Target, the DUF5615 family PIN-like protein from Dehalococcoidia bacterium: MDSEAWDFAREHGYAIVSKDADFRDMAPRLGPPPKVIHLDVGNISTAGVAELLRANGQELPAFGGDGNALLVLSA

Starting nanobody binder, numbered sequentially: DVQLVESGGGSVQAGGSLRLSCAASGRTSSIYIMAWFRQAPGKEREFVVAINWNDGTTSYADSVKGRFTISVDNAKDTVYLQMNSLKPEDTAVYYCAALLLGPGGNFYLLYWGLGTQVTVSS

A model of the two together, with the target as the first chain:
Amino acid sequence: MDSEAWDFAREHGYAIVSKDADFRDMAPRLGPPPKVIHLDVGNISTAGVAELLRANGQELPAFGGDGNALLVLSA
Amino acid sequence: DVQLVESGGGSVQAGGSLRLSCAASGRTSSIYIMAWFRQAPGKEREFVVAINWNDGTTSYADSVKGRFTISVDNAKDTVYLQMNSLKPEDTAVYYCAALLLGPGGNFYLLYWGLGTQVTVSS
């Protein structure tokens, strides 16, 4: 399941955005691609996800261009 | 998979208007949020606006509120960014981004477009 999602993201050029610790742990072990954005947050609504993008509007794009495998976003 | 193609960039004088398009293709039924980011020369890429694909809820950066308007044409799987009252500081490459719901619904996938240049002359 997690490995299928990982392979799918790698094959299609996506970053993974998730609260699931398994992807956070896979990122340093397997290296990019894909890059992983880990959401270290409690329960979060649809509006909350959009706000995370807005509030992290510089960190997300900077991460996309650097060599790092993992970005952790917290509330 | 989803592909994003930005268009509509160009050169305009300050006070003018441009309309950007981001056409999505492929597995577009999974799109959850569409967003625009921009990167000015020598600066980091920054958030401009996001829209929820299904309910139309928007969130704008303060620097563009009142001047920029995002809209969606679901029949064409395209988002538009209407940019009015343009200023030289709006000069940047504008990137479309899509946040998709992953299979099973317990993660998201993020994809970036290649960008389109906007140049605003004083």
């Amino acid at each position: 399941m997690d490995s299928e999602a990982w392979d799918f993201a790698r094959e299609h050029g996506y970053a993974i955005v998730s609260k699931d610790a398994d992807f956070r742990d896979m990122a340093p072990r397997l290296g990019p691609p894909p890059k992983v954005i880990h959401l270290d947050v409690g329960n979060i609504s649809t509006a909350g996800v959009a706000e995370l993008l807005r509030a992290n509007g510089q960190e997300l794009p900077a991460f996309g261009g650097d060599g790092n495998a993992l970005l952790v976003l917290s509330a | 998979d989803v592909q994003l193609v930005e268009s509509g960039g160009g050169s305009v004088q300050a006070g003018g208007s441009l309309r950007l398009s981001c056409a999505a293709s492929g597995r577009t039924s999974s799109i959850y949020i569409m967003a625009w980011f921009r990167q000015a020369p020598g600066k980091e890429r920054e958030f401009v606006v996001a829209i929820n694909w299904n309910d139309g809820t928007t969130s704008y950066a303060d620097s563009v509120k009142g001047r920029f308007t995002i809209s969606v044409d679901n029949a064409k799987d395209t988002v538009y960014l209407q940019m009015n009252s343009l200023k030289p500081e709006d000069t940047a490459v504008y990137y479309c981004a899509a946040l998709l719901l992953g299979p099973g619904g317990n993660f998201y996938l993020l994809y970036w477009g290649l960008g389109t240049q906007v140049t605003v002359s004083s």

All structures and binding outcomes here are computed predictions, and none has been measured.

## Trial 1: L109N

Is L109N positive, negative or null for affinity?

Prediction: Negative, most likely. In CDR3, L109 rests against target F8 and Y14. With asparagine, no reliable complex emerges, perhaps because a small polar amide covers these rings poorly. The starting design remains the baseline.

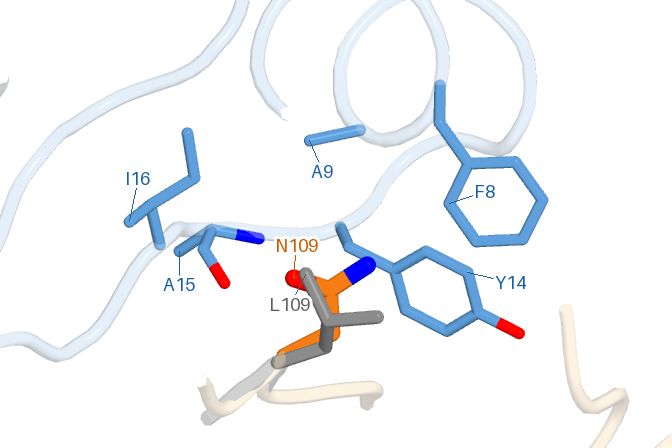
L109N overlaid on the earlier pose near target F8 and Y14, with the old side chain gray, the new orange and target residues blue. Throughout, dashed lines are the polar contacts of just the one model drawn; some don't hold up in repeat predictions, and the text doesn't count them.

## Trial 2: Y32L + L100A

Does Y32L + L100A hurt binding?

Prediction: Yes, it hurts. Y32 in CDR1 hydrogen-bonds to target T46 and lies against V49, while L100 in CDR3 touches target Y14. Leucine lacks the hydroxyl and alanine has little reach. The variant's placement is uncertain, and either edit could be responsible.

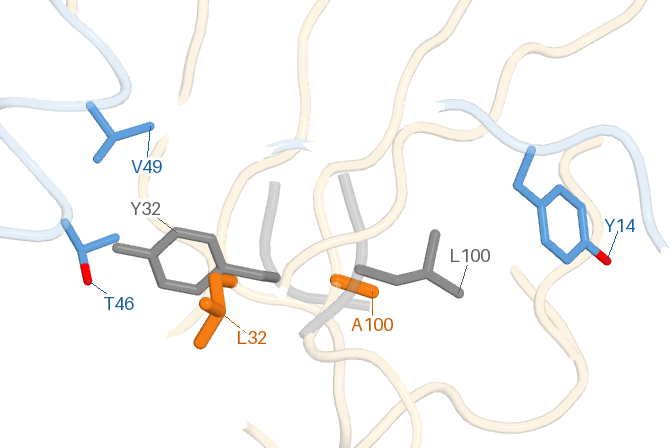
Y32L + L100A with target Y14, T46 and V49.

## Trial 3: L99W

Does L99W give better affinity than the baseline?

Prediction: No, poorer affinity. L99 in CDR3 leans on target V17. Tryptophan yields no dependable pose, possibly because its rigid rings are too bulky here.

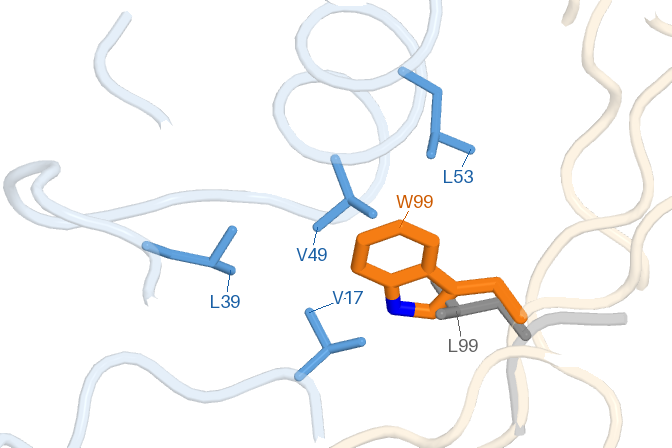
L99W with target V17, V49 and L53.

## Trial 4: S59L + Y108N

How does S59L + Y108N rate for affinity?

Prediction: Negative, most likely. S59 in CDR2 only grazes target E51 and R54. Y108 in CDR3 pairs its backbone with target V17 and covers V17 and V49. The variant has no clear docking position, and the two effects cannot be separated here.

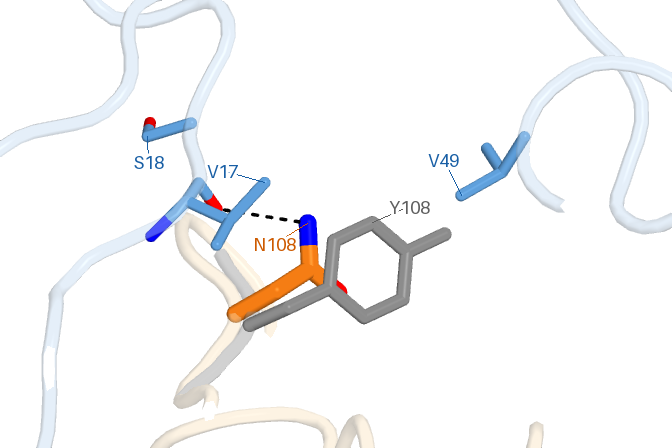
Y108N with target V17, S18 and V49.

## Trial 5: Y108S

Does Y108S weaken binding?

Prediction: Yes, it does. Serine could still make the backbone hydrogen bond to target V17, yet the complex becomes uncertain. This suggests that tyrosine's coverage of the target valines matters too.

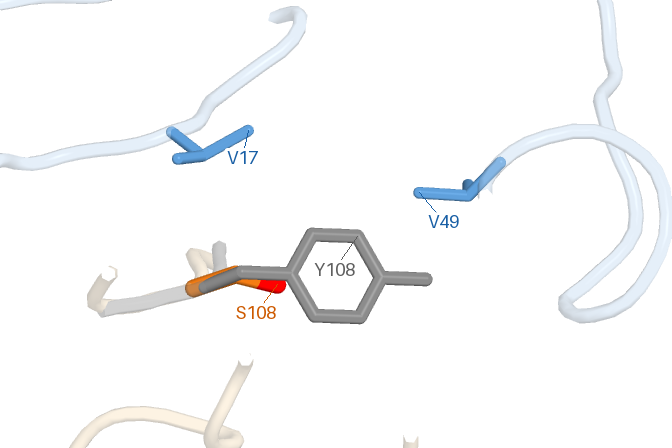
Y108S with target V17 and V49.

## Trial 6: S59E

Does S59E improve on the baseline's affinity?

Prediction: No, affinity is poorer. Glutamate might pair with target R54, but it also brings negative charge near target E51. Repulsion is plausible, though there is no trustworthy pose to confirm it.

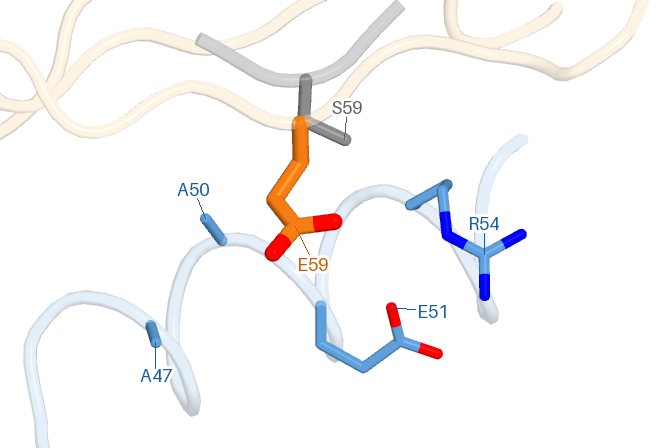
S59E with target A50, E51 and R54.

## Trial 7: L109R

Is L109R positive, negative or null for affinity?

Prediction: Negative, most likely. Arginine can stack on aromatic rings, but replacing the leucine beside target F8 and Y14 leaves the binding mode unresolved. Burying a charge here is probably costly.

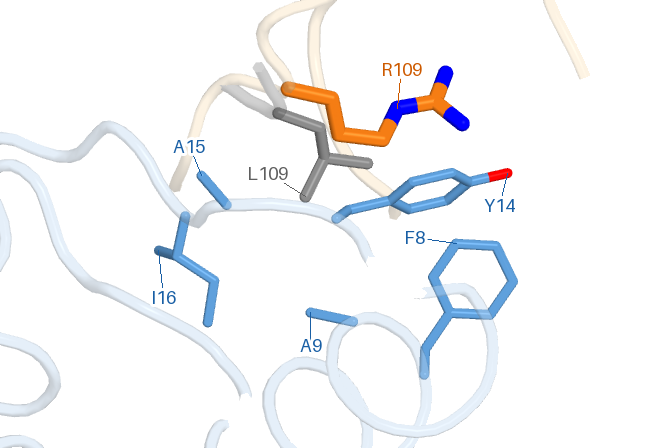
L109R with target F8, Y14 and I16.

## Trial 8: L110W

Does L110W hurt binding?

Prediction: No, it helps. L110 in CDR3 makes a backbone hydrogen bond with target A15. Tryptophan keeps it and reaches target L53 and L60, apparently filling hydrophobic space that leucine leaves open. Binder D1 and P103 also gain contact with target F8. This becomes the baseline.

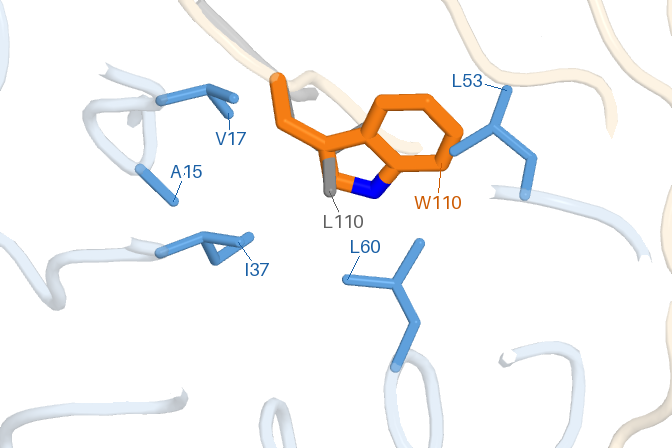
L110W with target A15, L53 and L60.

## Trial 9: Y108N

Does Y108N give better affinity than the new baseline?

Prediction: No, poorer affinity. Asparagine retains both the backbone bond and the packing with target V17. Elsewhere, binder I33 gains target T46, but binder Y32 and S59 lose their packing on target V49 and A50, respectively. The tyrosine ring may help seat the neighboring loops.

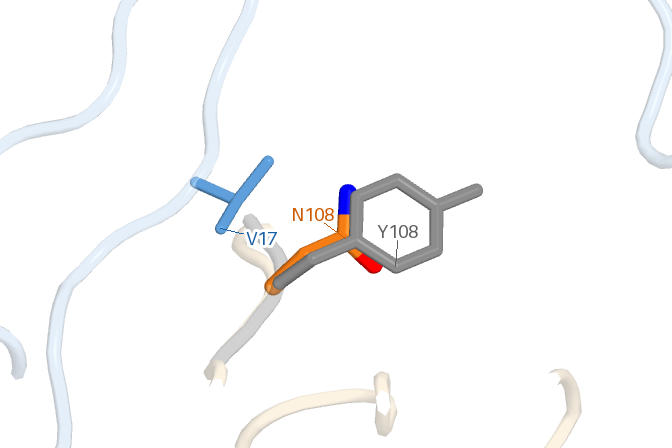
Y108N with target V17.

## Trial 10: L109F

How does L109F rate for affinity?

Prediction: Null, most likely. Phenylalanine keeps leucine's contacts with target F8, A9 and Y14 and adds I16. However, binder D1 loses its hydrogen bond to target Y14, and binder P103 leaves target F8. Gains and losses may cancel, and the baseline keeps leucine.

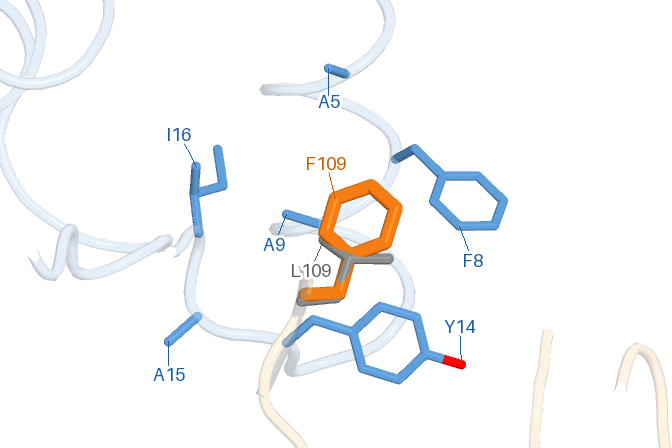
L109F with target F8, A9, Y14 and I16.

## Trial 11: L109K

Does L109K harm binding?

Prediction: Yes, severely. Lysine puts a charge where leucine meets target F8, A9 and Y14, and no credible complex forms. Together with the other substitutions here, this points to a need for a nonpolar side chain.

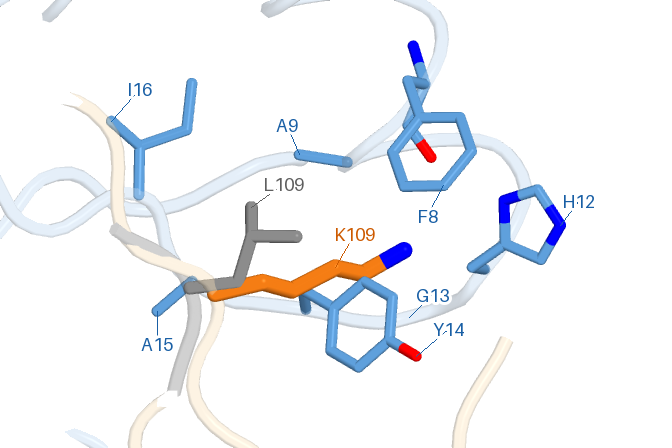
L109K overlaid on the earlier pose near target F8, A9 and Y14.

## Trial 12: L99M + L101I

Does L99M + L101I beat the baseline's affinity?

Prediction: Yes, better affinity. Position 99 trades contact with target V17 for V49, and flexible methionine may fit where tryptophan seems not to. Position 101, also in CDR3, makes no lasting target contact before or after. Neither edit is tested alone, and both join the baseline.

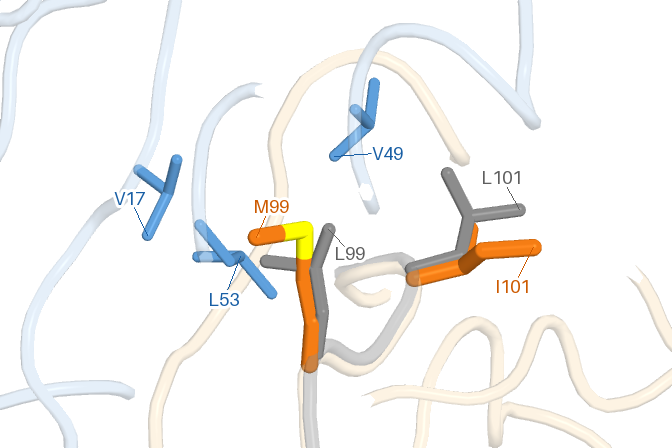
L99M + L101I with target V17, V49 and L53.

## Trial 13: S59I + Y111M

Is S59I + Y111M positive, negative or null for affinity?

Prediction: Positive, most likely. In this baseline, S59 touches target A50 and R54 and hydrogen-bonds to E51. Isoleucine gives up that bond and lies against all of them, plausibly favoring their nonpolar parts. In CDR3, methionine takes over tyrosine's contact with target Y14. The gain belongs to the pair, and both carry forward.

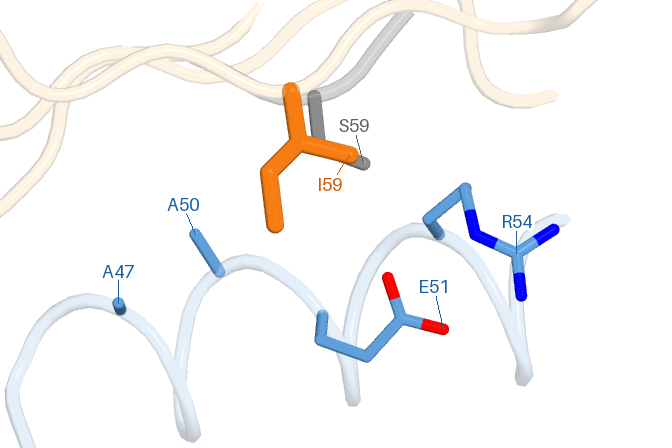
S59I with target A50, E51 and R54.

## Trial 14: S29F + M111Y

Does S29F + M111Y hurt binding?

Prediction: Yes, it hurts. F29 gives CDR1 a new contact with target F8, and position 111 still touches target Y14. Binder D1 loses target F8 and Y14 while gaining a hydrogen bond to H12, and binder V2 settles against target Y14. This rearranged N-terminus may offset the added contact, but neither edit can be singled out.

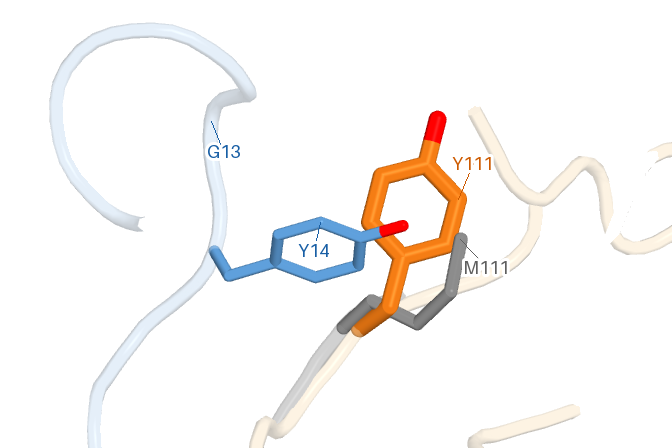
M111Y with target G13 and Y14.

## Trial 15: N52A

Does N52A give better affinity than the baseline?

Prediction: Yes, better affinity. N52 in CDR2 presses against target T46, whereas alanine only brushes it. The contacts do not explain the gain, though removing a crowded or partly buried amide might. A52 enters the baseline.

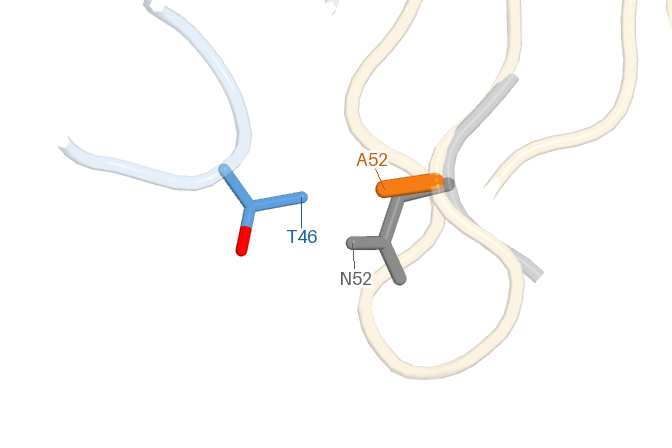
N52A with target T46.

## Trial 16: L100V

How does L100V rate for affinity?

Prediction: Negative, most likely. Valine appears too short to keep leucine's contact with target Y14. Binder A52 moves onto target T46, but binder Y32 loses its hydrogen bond there, and binder D1 no longer rests on target H12.

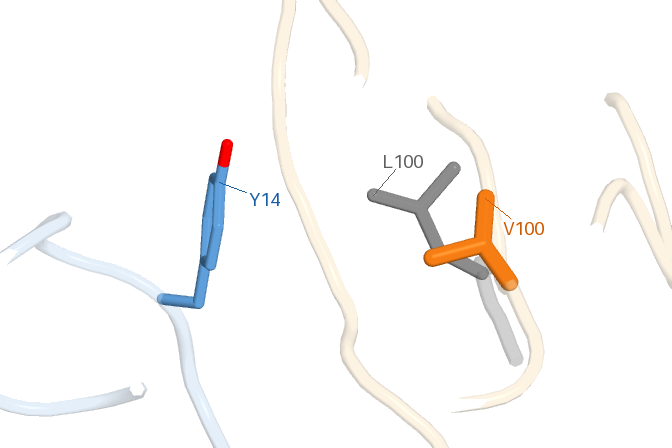
L100V with target Y14.

## Trial 17: I59L + M111I

Does I59L + M111I weaken binding?

Prediction: Yes, it does. L59 keeps target A50 and R54 and adds E51, while I111 stays on target Y14. Yet binder I33 loses target T46 and A50, and framework F47 loses its backbone bond to target G57. Either change in shape may shift the wider interface.

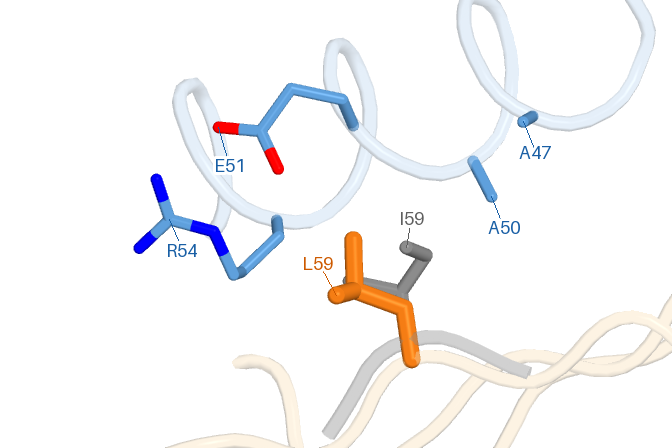
I59L with target A50, E51 and R54.

## Trial 18: I59K + L109N

Does I59K + L109N improve on the baseline's affinity?

Prediction: No, affinity is far poorer, and no convincing pose remains. Lysine brings positive charge near target R54, and asparagine removes leucine's coverage of target F8, A9 and Y14. L109N is already unfavorable alone in the starting design, so lysine's share is unknown.

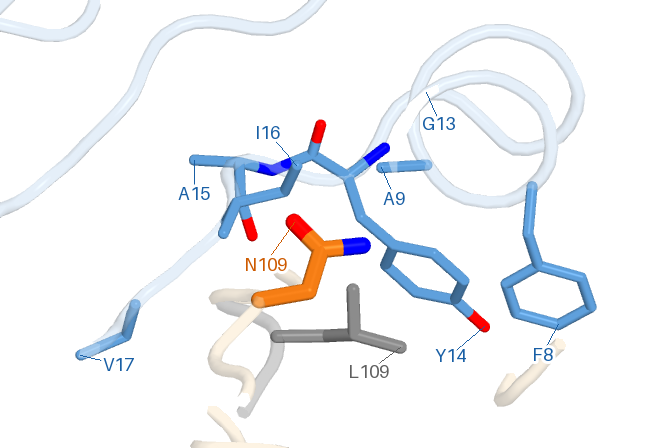
L109N overlaid on the earlier pose near target F8, A9 and Y14.

## What the predictions favor

The best design carries N52A + S59I + L99M + L101I + L110W + Y111M. It has a confidently modelled interface and is predicted to bind far better than the start.

Final sequence: DVQLVESGGGSVQAGGSLRLSCAASGRTSSIYIMAWFRQAPGKEREFVVAIAWNDGTTIYADSVKGRFTISVDNAKDTVYLQMNSLKPEDTAVYYCAAMLIGPGGNFYLWMWGLGTQVTVSS

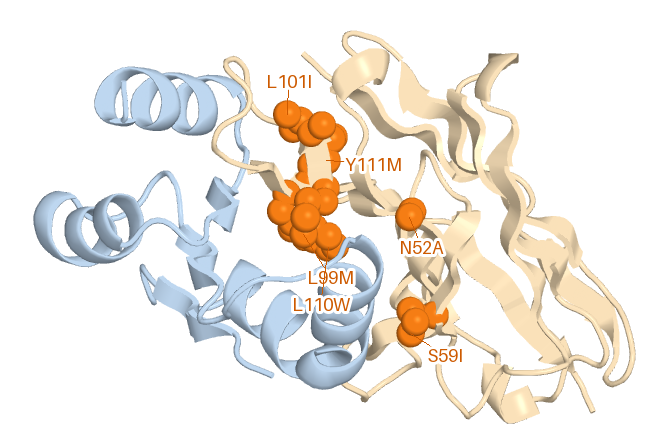
The final complex, with the target pale blue, the binder pale orange and changed side chains as orange spheres.

The predictions favor a CDR3 whose backbone at 108 and 110 pairs with target V17 and A15, surrounded by hydrophobic side chains. Tyrosine is preferred at binder 108, and tryptophan at 110 reaches target I37, L53 and L60. Target F8, A9 and Y14 call for leucine or phenylalanine at binder 109, with leucine at 100 also reaching Y14.

Along the target helix from T46 to R54, the favored design keeps binder Y32 and I33 and has a small alanine at 52. Isoleucine at 59, methionine at 99 and 111, and isoleucine at 101 are supported only as members of pairs. Framework F37, R45, F47 and W112 cover the region around target G57 and P61, while binder D1 and V2 meet target Y14, though none of these is varied.

The predictions argue against polar or charged residues at binder 109, small polar ones at 108, tryptophan at 99, glutamate at 59 and shortening 100. An added contact appears to help only when the rest of the interface stays seated.